A phenylalanine on a long helix anchors this site, with isoleucines and a leucine nearby and charged residues around the rim. It belongs to the target, a bacterial restriction endonuclease subunit S, or possibly one domain of it.

Target sequence: MAVIGTGNHDTQDAIEHGKYIFYARGREPLKLNVFDFDETAIITAGDGAGVGKVFHYAKGKYALHQRAYRIVPNAFMNPRFVYHYITAYFFTYIQKASVSSSVTSLRRPMFLKFPIPVPPSEEQARIVEILDKFDTLTNSITEGLPREIELRQKQYEYYRDLLFSFPKPETVSN

The starting design, a 67-residue minibinder: QRSSGLTAEEVYRIFRRRARRNGYRNPRLVRMIFELFLAKYGLEPELMRSSREIERFLDLAEEALRQ

In silico complex, binder last:
């Protein structure tokens, strides 16, 4: 169970040198001089081109766009674990949940129906440690791409060579 | 020049052996970690074409498991 809701602001409200981060639907956060929430949450675009693709990890005071969602995990779920899982799987989930072509707008029931495993809290913490380290290791390589052309070429080859075969994840319930 | 046509399942078996050597014995946990690594690295779990890129992924994944 999680708190799921939207914010109160429009993108035109943004201030270039504002005091607080203002999460909207885009990849780049904006700024405001007010905040709407003071919490740890996962932010994602509620409509537009970024649906299922744009995510932020908000911690502390922030403002939120009227078309962006905040997801505040319950006490059984490590927020960082939820962030890793949602960023990995949410896009595929919304594509499968839609009987039409592409989803351009998210509604609250789609978040409530998203299957996410709830391992023991110690395992969630260990998974977070592992995935945060993996992000550091892989970001170190991608940050080095401007220095080394061959790494950039390999990244292109990765995306072009990938094919997907579905092992269906089972819901873990104990 | 072939032959990197390993399936995601074949790569998972290699990963599982490396994970076990690093103390990760729970198959469901190991599978979940593997699939999350693939999603974050940008390799879909379908077909991997380059043995060099598979080995690089496995090396990074194993380093992330190391304490």
């Amino acid at each position: 169970m999680a708190v799921i809701g939207t914010g109160n602001h429009d993108t035109q409200d943004a201030i270039e040198h504002g005091k607080y981060i203002f999460y909207a639907r885009g990849r780049e956060p904006l700024k405001l001089n007010v905040f709407d929430f003071d919490e740890t949450a996962i932010i994602t675009a509620g409509d537009g081109a970024g649906v299922g693709k744009v995510f932020h990890y908000a911690k502390g005071k922030y403002a939120l766009h009227q078309r962006a969602y905040r997801i505040v995990p319950n006490a059984f779920m490590n927020p960082r674990f939820v962030y890793h899982y949602i960023t990995a799987y949410f896009f595929t989930y919304i594509q499968k949940a839609s009987v039409s072509s592409s989803v351009t707008s998210l509604r609250r029931p789609m978040f409530l129906k998203f299957p996410i495993p709830v391992p023991p809290s110690e395992e969630q913490a260990r998974i977070v440690e592992i995935l945060d380290k993996f992000d550091t290791l892989t970001n170190s390589i991608t940050e080095g791409l401007p220095r080394e052309i061959e790494l950039r070429q390999k990244q292109y080859e990765y995306y072009r060579d990938l094919l997907f075969s579905f092992p269906k994840p089972e819901t873990v319930s104990n | 020049q072939r032959s990197s046509g390993l399936t995601a399942e074949e790569v998972y078996r290699i990963f599982r052996r490396r994970a076990r050597r690093n103390g990760y014995r729970n198959p469901r946990l190991v599978r979940m970690i593997f699939e999350l690594f693939l999603a974050k690295y940008g390799l879909e779990p379908e077909l991997m074409r380059s043995s060099r890129e598979i080995e690089r992924f496995l090396d990074l994944a194993e380093e992330a498991l190391r304490q």

That phenylalanine is the target's F134, and the binder surrounds it from its second and third helices, notably with F37, Y41, F57, L60 and A64. Further along the site, binder residues L29, M32 and I33 meet the target's I127, while the binder's K40 forms a hydrogen bond with H84 and a salt bridge with D135. Every structure and binding effect here, however plausible, is computed rather than measured. Mutations are always in the binder, and each mutant is compared with the baseline, meaning the best design so far.

If L29S+R52Q+A61K were made, binding would probably be severely compromised. The mutant has no reliable pose, so only the old contacts can guide us. L29, on helix 2, rests against the target's I127, and a small, polar serine would cover it poorly. On helix 3, A61 only grazes the target's F134, and R52 has no lasting contact. Lost nonpolar packing is a reasonable suspect, but the three mutations cannot be separated.

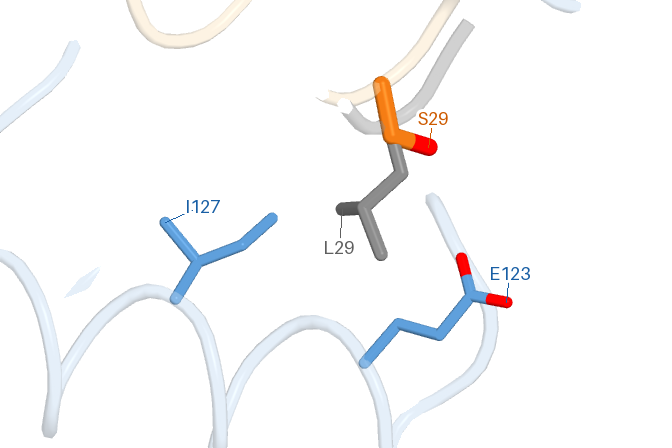
L29S is shown near the target's E123 and I127, with the old side chain in gray, the new one in orange and target residues in blue. These views use one predicted model apiece and draw its polar contacts as dashes; the discussion ignores those that don't recur across predictions.

Our calculations indicate that E35I strongly disfavors complex formation. E35 sits on helix 2 and just brushes the target's Y89, yet with isoleucine there the model cannot place the binder with confidence. So light a contact does not explain the loss. Isoleucine removes a charge and branches close to the backbone, and either could matter.

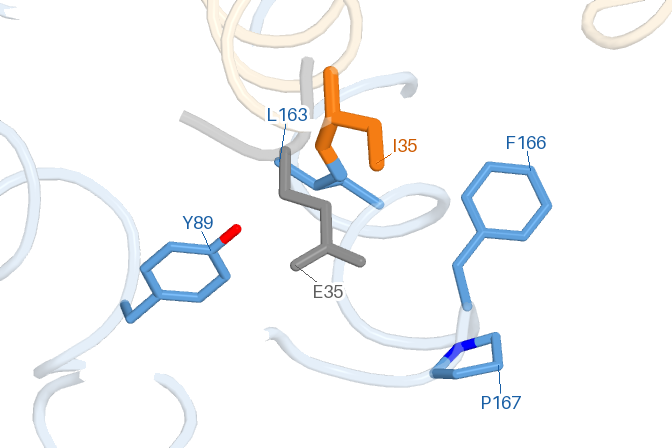
E35I is shown with the target's Y89, L163, F166 and P167.

Carrying L29F, the binder is predicted to bind better than the baseline. Where leucine reached only I127 of the target, the larger ring also lies against I130 and E123, probably covering more of the helix surface. The pose shifts: the binder's I33 picks up L131 and its E63 forms a salt bridge with K133, while its M32 leaves F81. This mutant becomes the baseline.

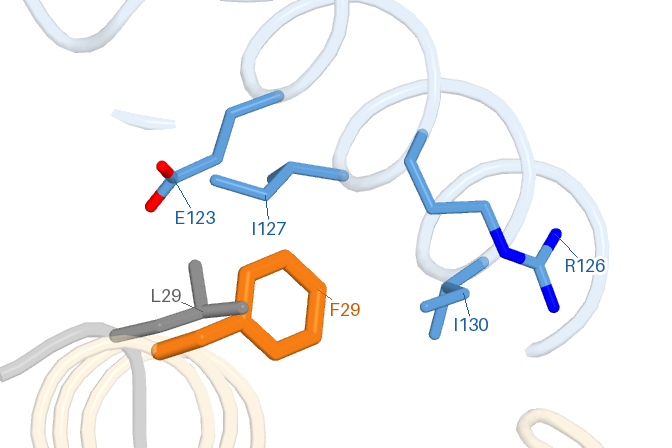
L29F is shown with the target's E123, R126, I127 and I130.

With A8V+Y41Q+E44G, the complex appears about as stable in the model as the baseline. Position 8, on helix 1, stays clear of the target. On helix 2, glutamine at 41 still leans on the target's F134 as tyrosine did, which suggests that an aromatic ring is not essential there. In the following loop, E44 lay against the target's Y156, whereas glycine barely reaches Y158. The binder shifts and its I33 loses L131. None of these mutations is kept.

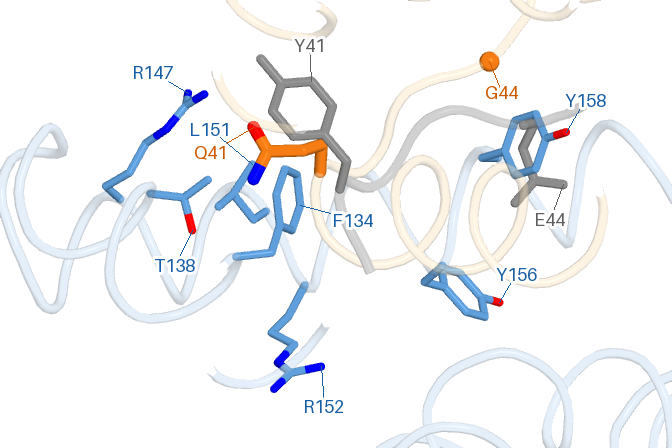
Y41Q and E44G are shown with target residues including F134, T138, Y156 and Y158.

The modeling suggests that F29L+E46K+A61R greatly loosens binding. No dependable pose emerges. Going back to leucine gives up the ring that spanned the target's E123, I127 and I130, but the starting design docked with leucine, so that alone seems insufficient. E46K reverses a charge in a loop with no stable target contact, and A61R puts a long, charged side chain close to the target's F134. Either may contribute.

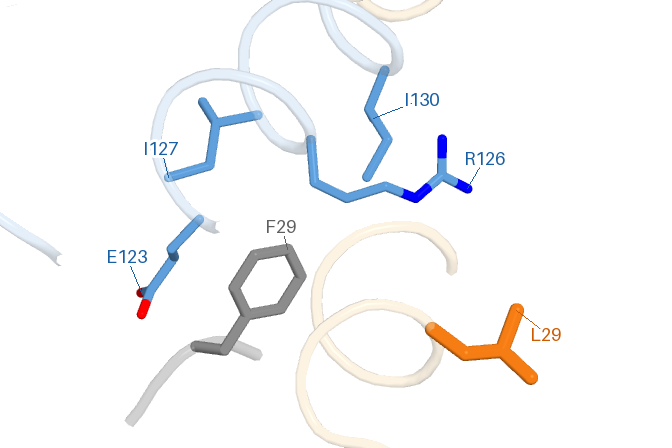
F29L is shown with the target's E123, R126, I127 and I130.

For S3T, predicted affinity is essentially unaltered. Serine and threonine are both small hydroxyl-bearing residues, and neither makes a lasting target contact from this loop at the binder's N-terminus. The pose moves, but the baseline stays.

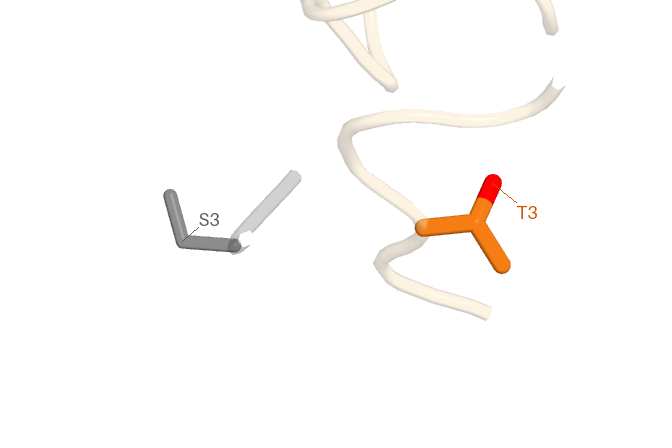
S3T is shown with no target residue close enough to draw.

If E35K+L36V+L60I were made, binding would probably be weakened. In this baseline, E35 has a backbone hydrogen bond with the target's Y89, whereas lysine merely rests against that residue. L36, on helix 2, fits against the target's Y85, Y89 and L131; the shorter valine keeps L131 and meets A88, but loses both tyrosines. On helix 3, isoleucine at 60 extends its packing from the target's F134 to L137, T138 and I141, and in the shifted pose the binder's K40 also packs against H84 and D135. The losses around the tyrosines may outweigh these additions, a reminder that extra contacts need not make a better design.

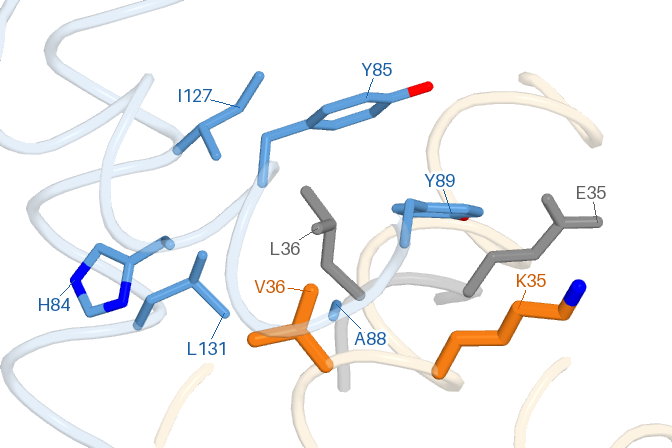
L36V and E35K are shown with target residues including Y85, A88, Y89 and L131.

The calculations indicate that F29R+K40N+A64M heavily disfavors the complex. The binder finds no credible placement, and all three positions were in contact. Arginine replaces the ring over the target's I127 and I130. Asparagine at 40, being short and neutral, cannot reproduce lysine's salt bridge with the target's D135 and may not reach H84. Methionine needs more room than the alanine at 64, which sits against the target's F134. This mutant cannot tell us which matters most.

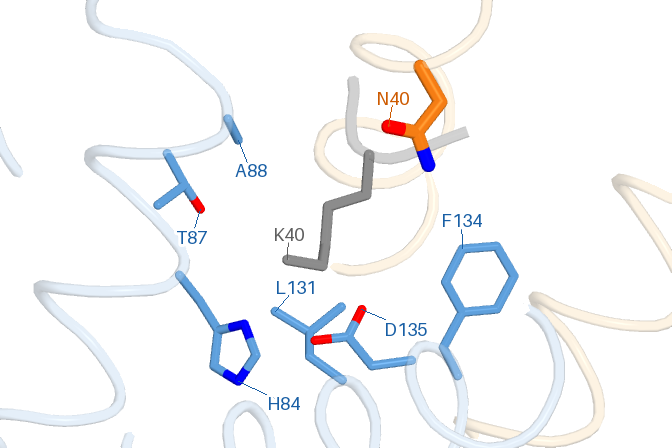
K40N is shown with target residues including H84, T87, F134 and D135.

Carrying F37M+S51P+E53R, the binder is expected to bind more tightly than the baseline. F37, on helix 2, touched the target's I130, L131 and F134, and methionine retains L131 and F134. Positions 51 and 53, on helix 3, have no steady contact before or after. As the pose adjusts, the binder's K40 leaves F134 and its E63 loses the salt bridge with K133, so the contacts do not account for the gain. Flexible methionine may fit more comfortably, or the other mutations may act through the binder's own fold. All three pass together into the new baseline.

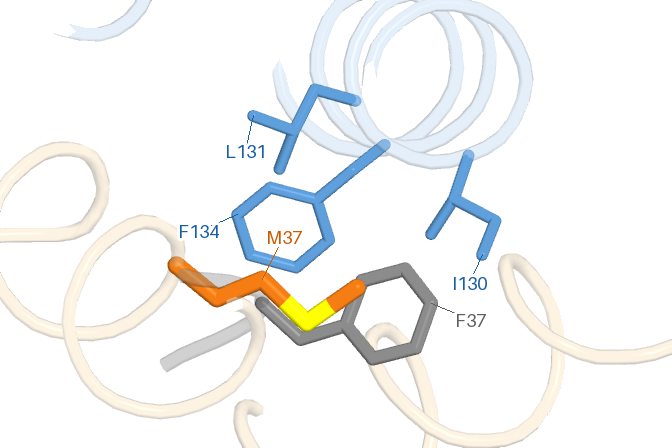
F37M is shown with the target's I130, L131 and F134.

With R49I, the computed complex looks as stable as the baseline. Neither residue holds a contact with the target from this loop, which probably explains why trading a charge for a hydrophobic side chain matters so little. The pose shifts, and the mutation is not retained.

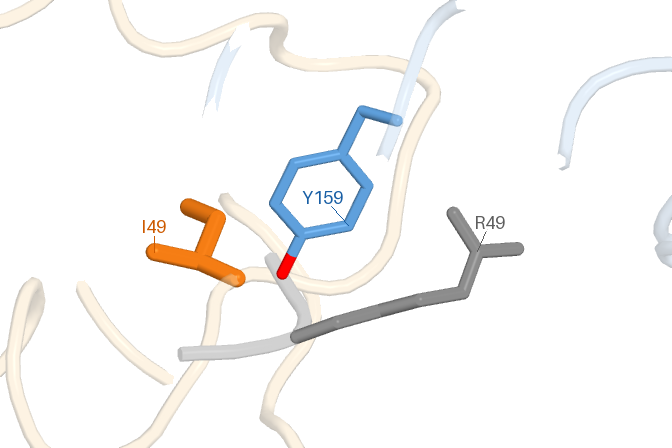
R49I is shown with the target's Y159.

The modeled complex suggests that E35Q+L60F+A61L loosens binding considerably. Locally, little looks amiss. Glutamine at 35 makes a backbone hydrogen bond with the target's Y89, phenylalanine at 60 keeps leucine's partners F134 and I141, and leucine at 61 skims F134 as alanine did. The losses appear along helix 2, where the binder's L36 leaves L131, its A39 leaves A88 and its K40 loses the salt bridge with D135. Added bulk on helix 3 may push the binder out of register, although the charge removed at 35 is also a suspect.

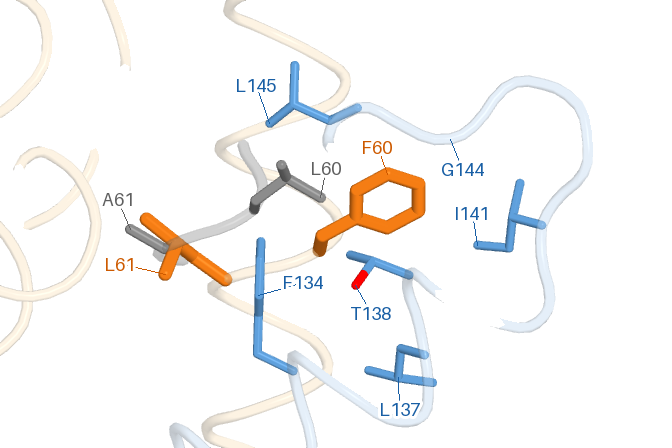
L60F and A61L are shown with target residues including F134, L137, T138 and I141.

Predicted affinity with E55N is about unchanged. This helix 3 position has no persistent target contact as glutamate or asparagine, so its charge seems to matter little. Despite a shift in pose, the baseline stands.

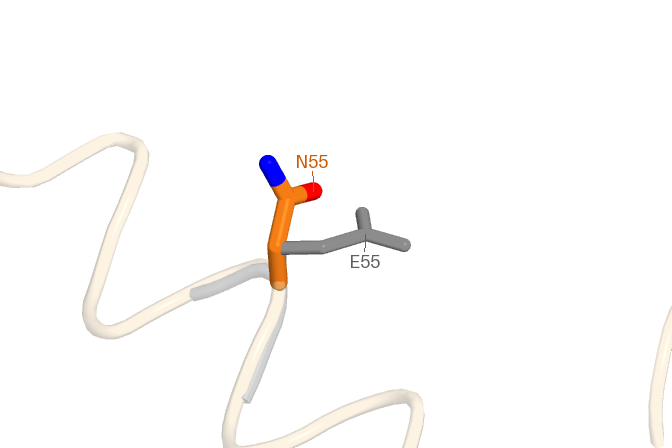
E55N is shown with no target residue within drawing range.

If F29N were made, binding would probably stay much the same. In this baseline the ring lies across the target's E123, R126, I127 and I130, and asparagine exchanges all that packing for a hydrogen bond with E123. The binder resettles, with its M32 against Y85, its E35 hydrogen-bonded to Y89 and its K40 against F134. These gains plausibly compensate, so position 29 need not be hydrophobic. The baseline keeps phenylalanine.

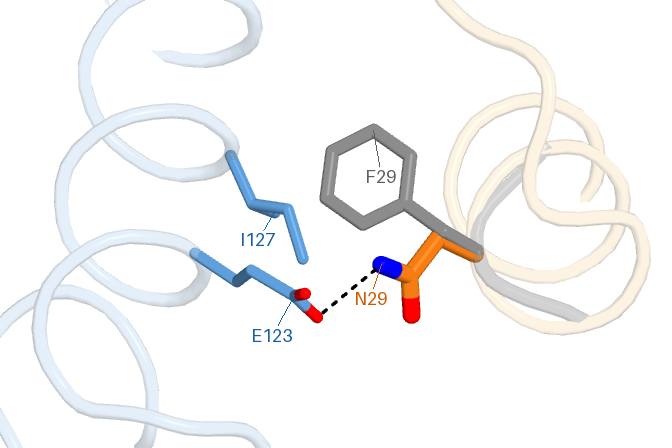
F29N is shown with the target's E123 and I127.

Our calculations indicate that F29R sharply disfavors complex formation. The packing on the target's E123, R126, I127 and I130 gives way to no trustworthy pose at all. Since asparagine is tolerated, losing the ring is unlikely to be the whole reason. Arginine could in principle pair with E123, but it may instead be repelled by R126 or be too long to keep its charge off the isoleucines. This mutation alone could account for the result with F29R+K40N+A64M, which leaves the other two unresolved.

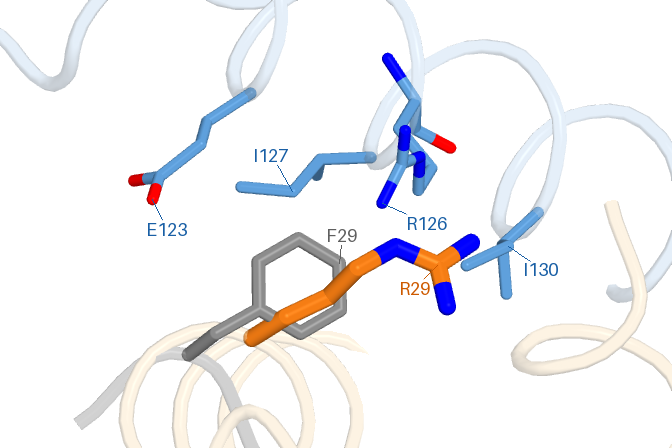
F29R is shown with the target's E123, R126, I127 and I130.

Carrying L36Y, the binder is predicted to bind far worse than the baseline. Tyrosine keeps the target's L131 but abandons Y85 and Y89, turning to H84, A88 and D135 and forming hydrogen bonds with H84 and D135. Those two already partner the binder's K40, so the ring may be crowding an occupied spot. In the altered pose, the binder's M32 loses P117 while its E63 regains the salt bridge with K133. The new polar contacts apparently cannot replace leucine's fit.

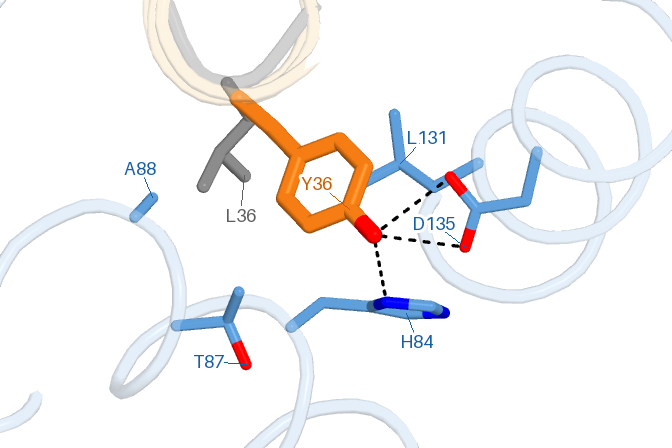
L36Y is shown with the target's H84, T87, A88, L131 and D135.

With E35D+S50D+E55N, the modeled complex appears just as stable as the baseline. Aspartate at 35 preserves both the negative charge and the glancing contact with the target's Y89. Loop position 50 and helix position 55 remain without steady contacts, and the binder's E63 recovers its salt bridge with K133 to no evident benefit. These mutations are not carried forward.

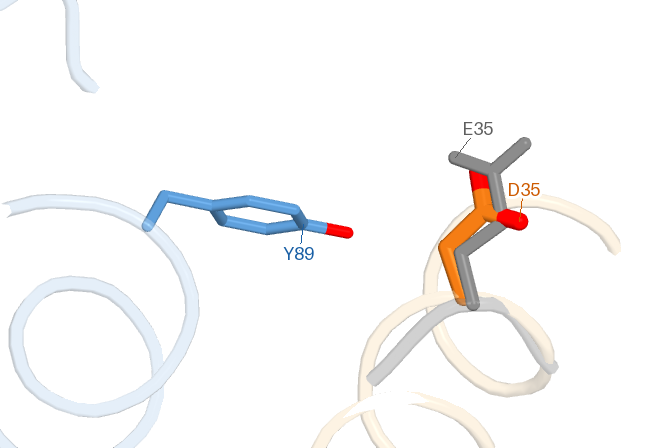
E35D is shown with the target's Y89.

The best design overall carries L29F+F37M+S51P+E53R. It is predicted to bind better than the starting design, and its interface is modeled with confidence.

Final sequence: QRSSGLTAEEVYRIFRRRARRNGYRNPRFVRMIFELMLAKYGLEPELMRSPRRIERFLDLAEEALRQ

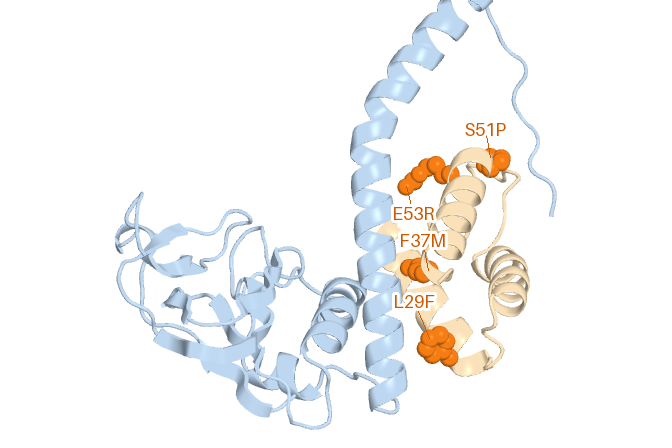
The whole final complex is shown with the target in pale blue, the binder in pale orange and the side chains that differ from the start as orange spheres.

For this target, the predictions favor a largely nonpolar face over I127, I130, L131 and F134. The binder covers the two isoleucines with F29 and I33, supported by Y24 and L65 at I130, and surrounds F134 with M37, Y41, F57, L60 and A64. At binder position 29, phenylalanine is preferred to leucine, asparagine is a workable alternative, and arginine should be avoided. Position 36 favors leucine, which reaches the target's Y85, Y89 and L131; tyrosine fares much worse, and valine appears only in a weaker combination. Methionine at 37 is favored in the company of P51 and R53.

At the rim, the predictions support keeping an acidic residue at binder position 35, and not isoleucine, although the contacts do not show why. Lysine at 40 is worth retaining for its salt bridge with the target's D135 and its hydrogen bonds with H84 and T87, though it is never changed alone. Alanine is the cautious choice at binder position 61, since every mutant with a larger residue there fares much worse, always alongside other mutations. Positions 3, 49 and 55 of the binder tolerate the substitutions tried, with no predicted gain.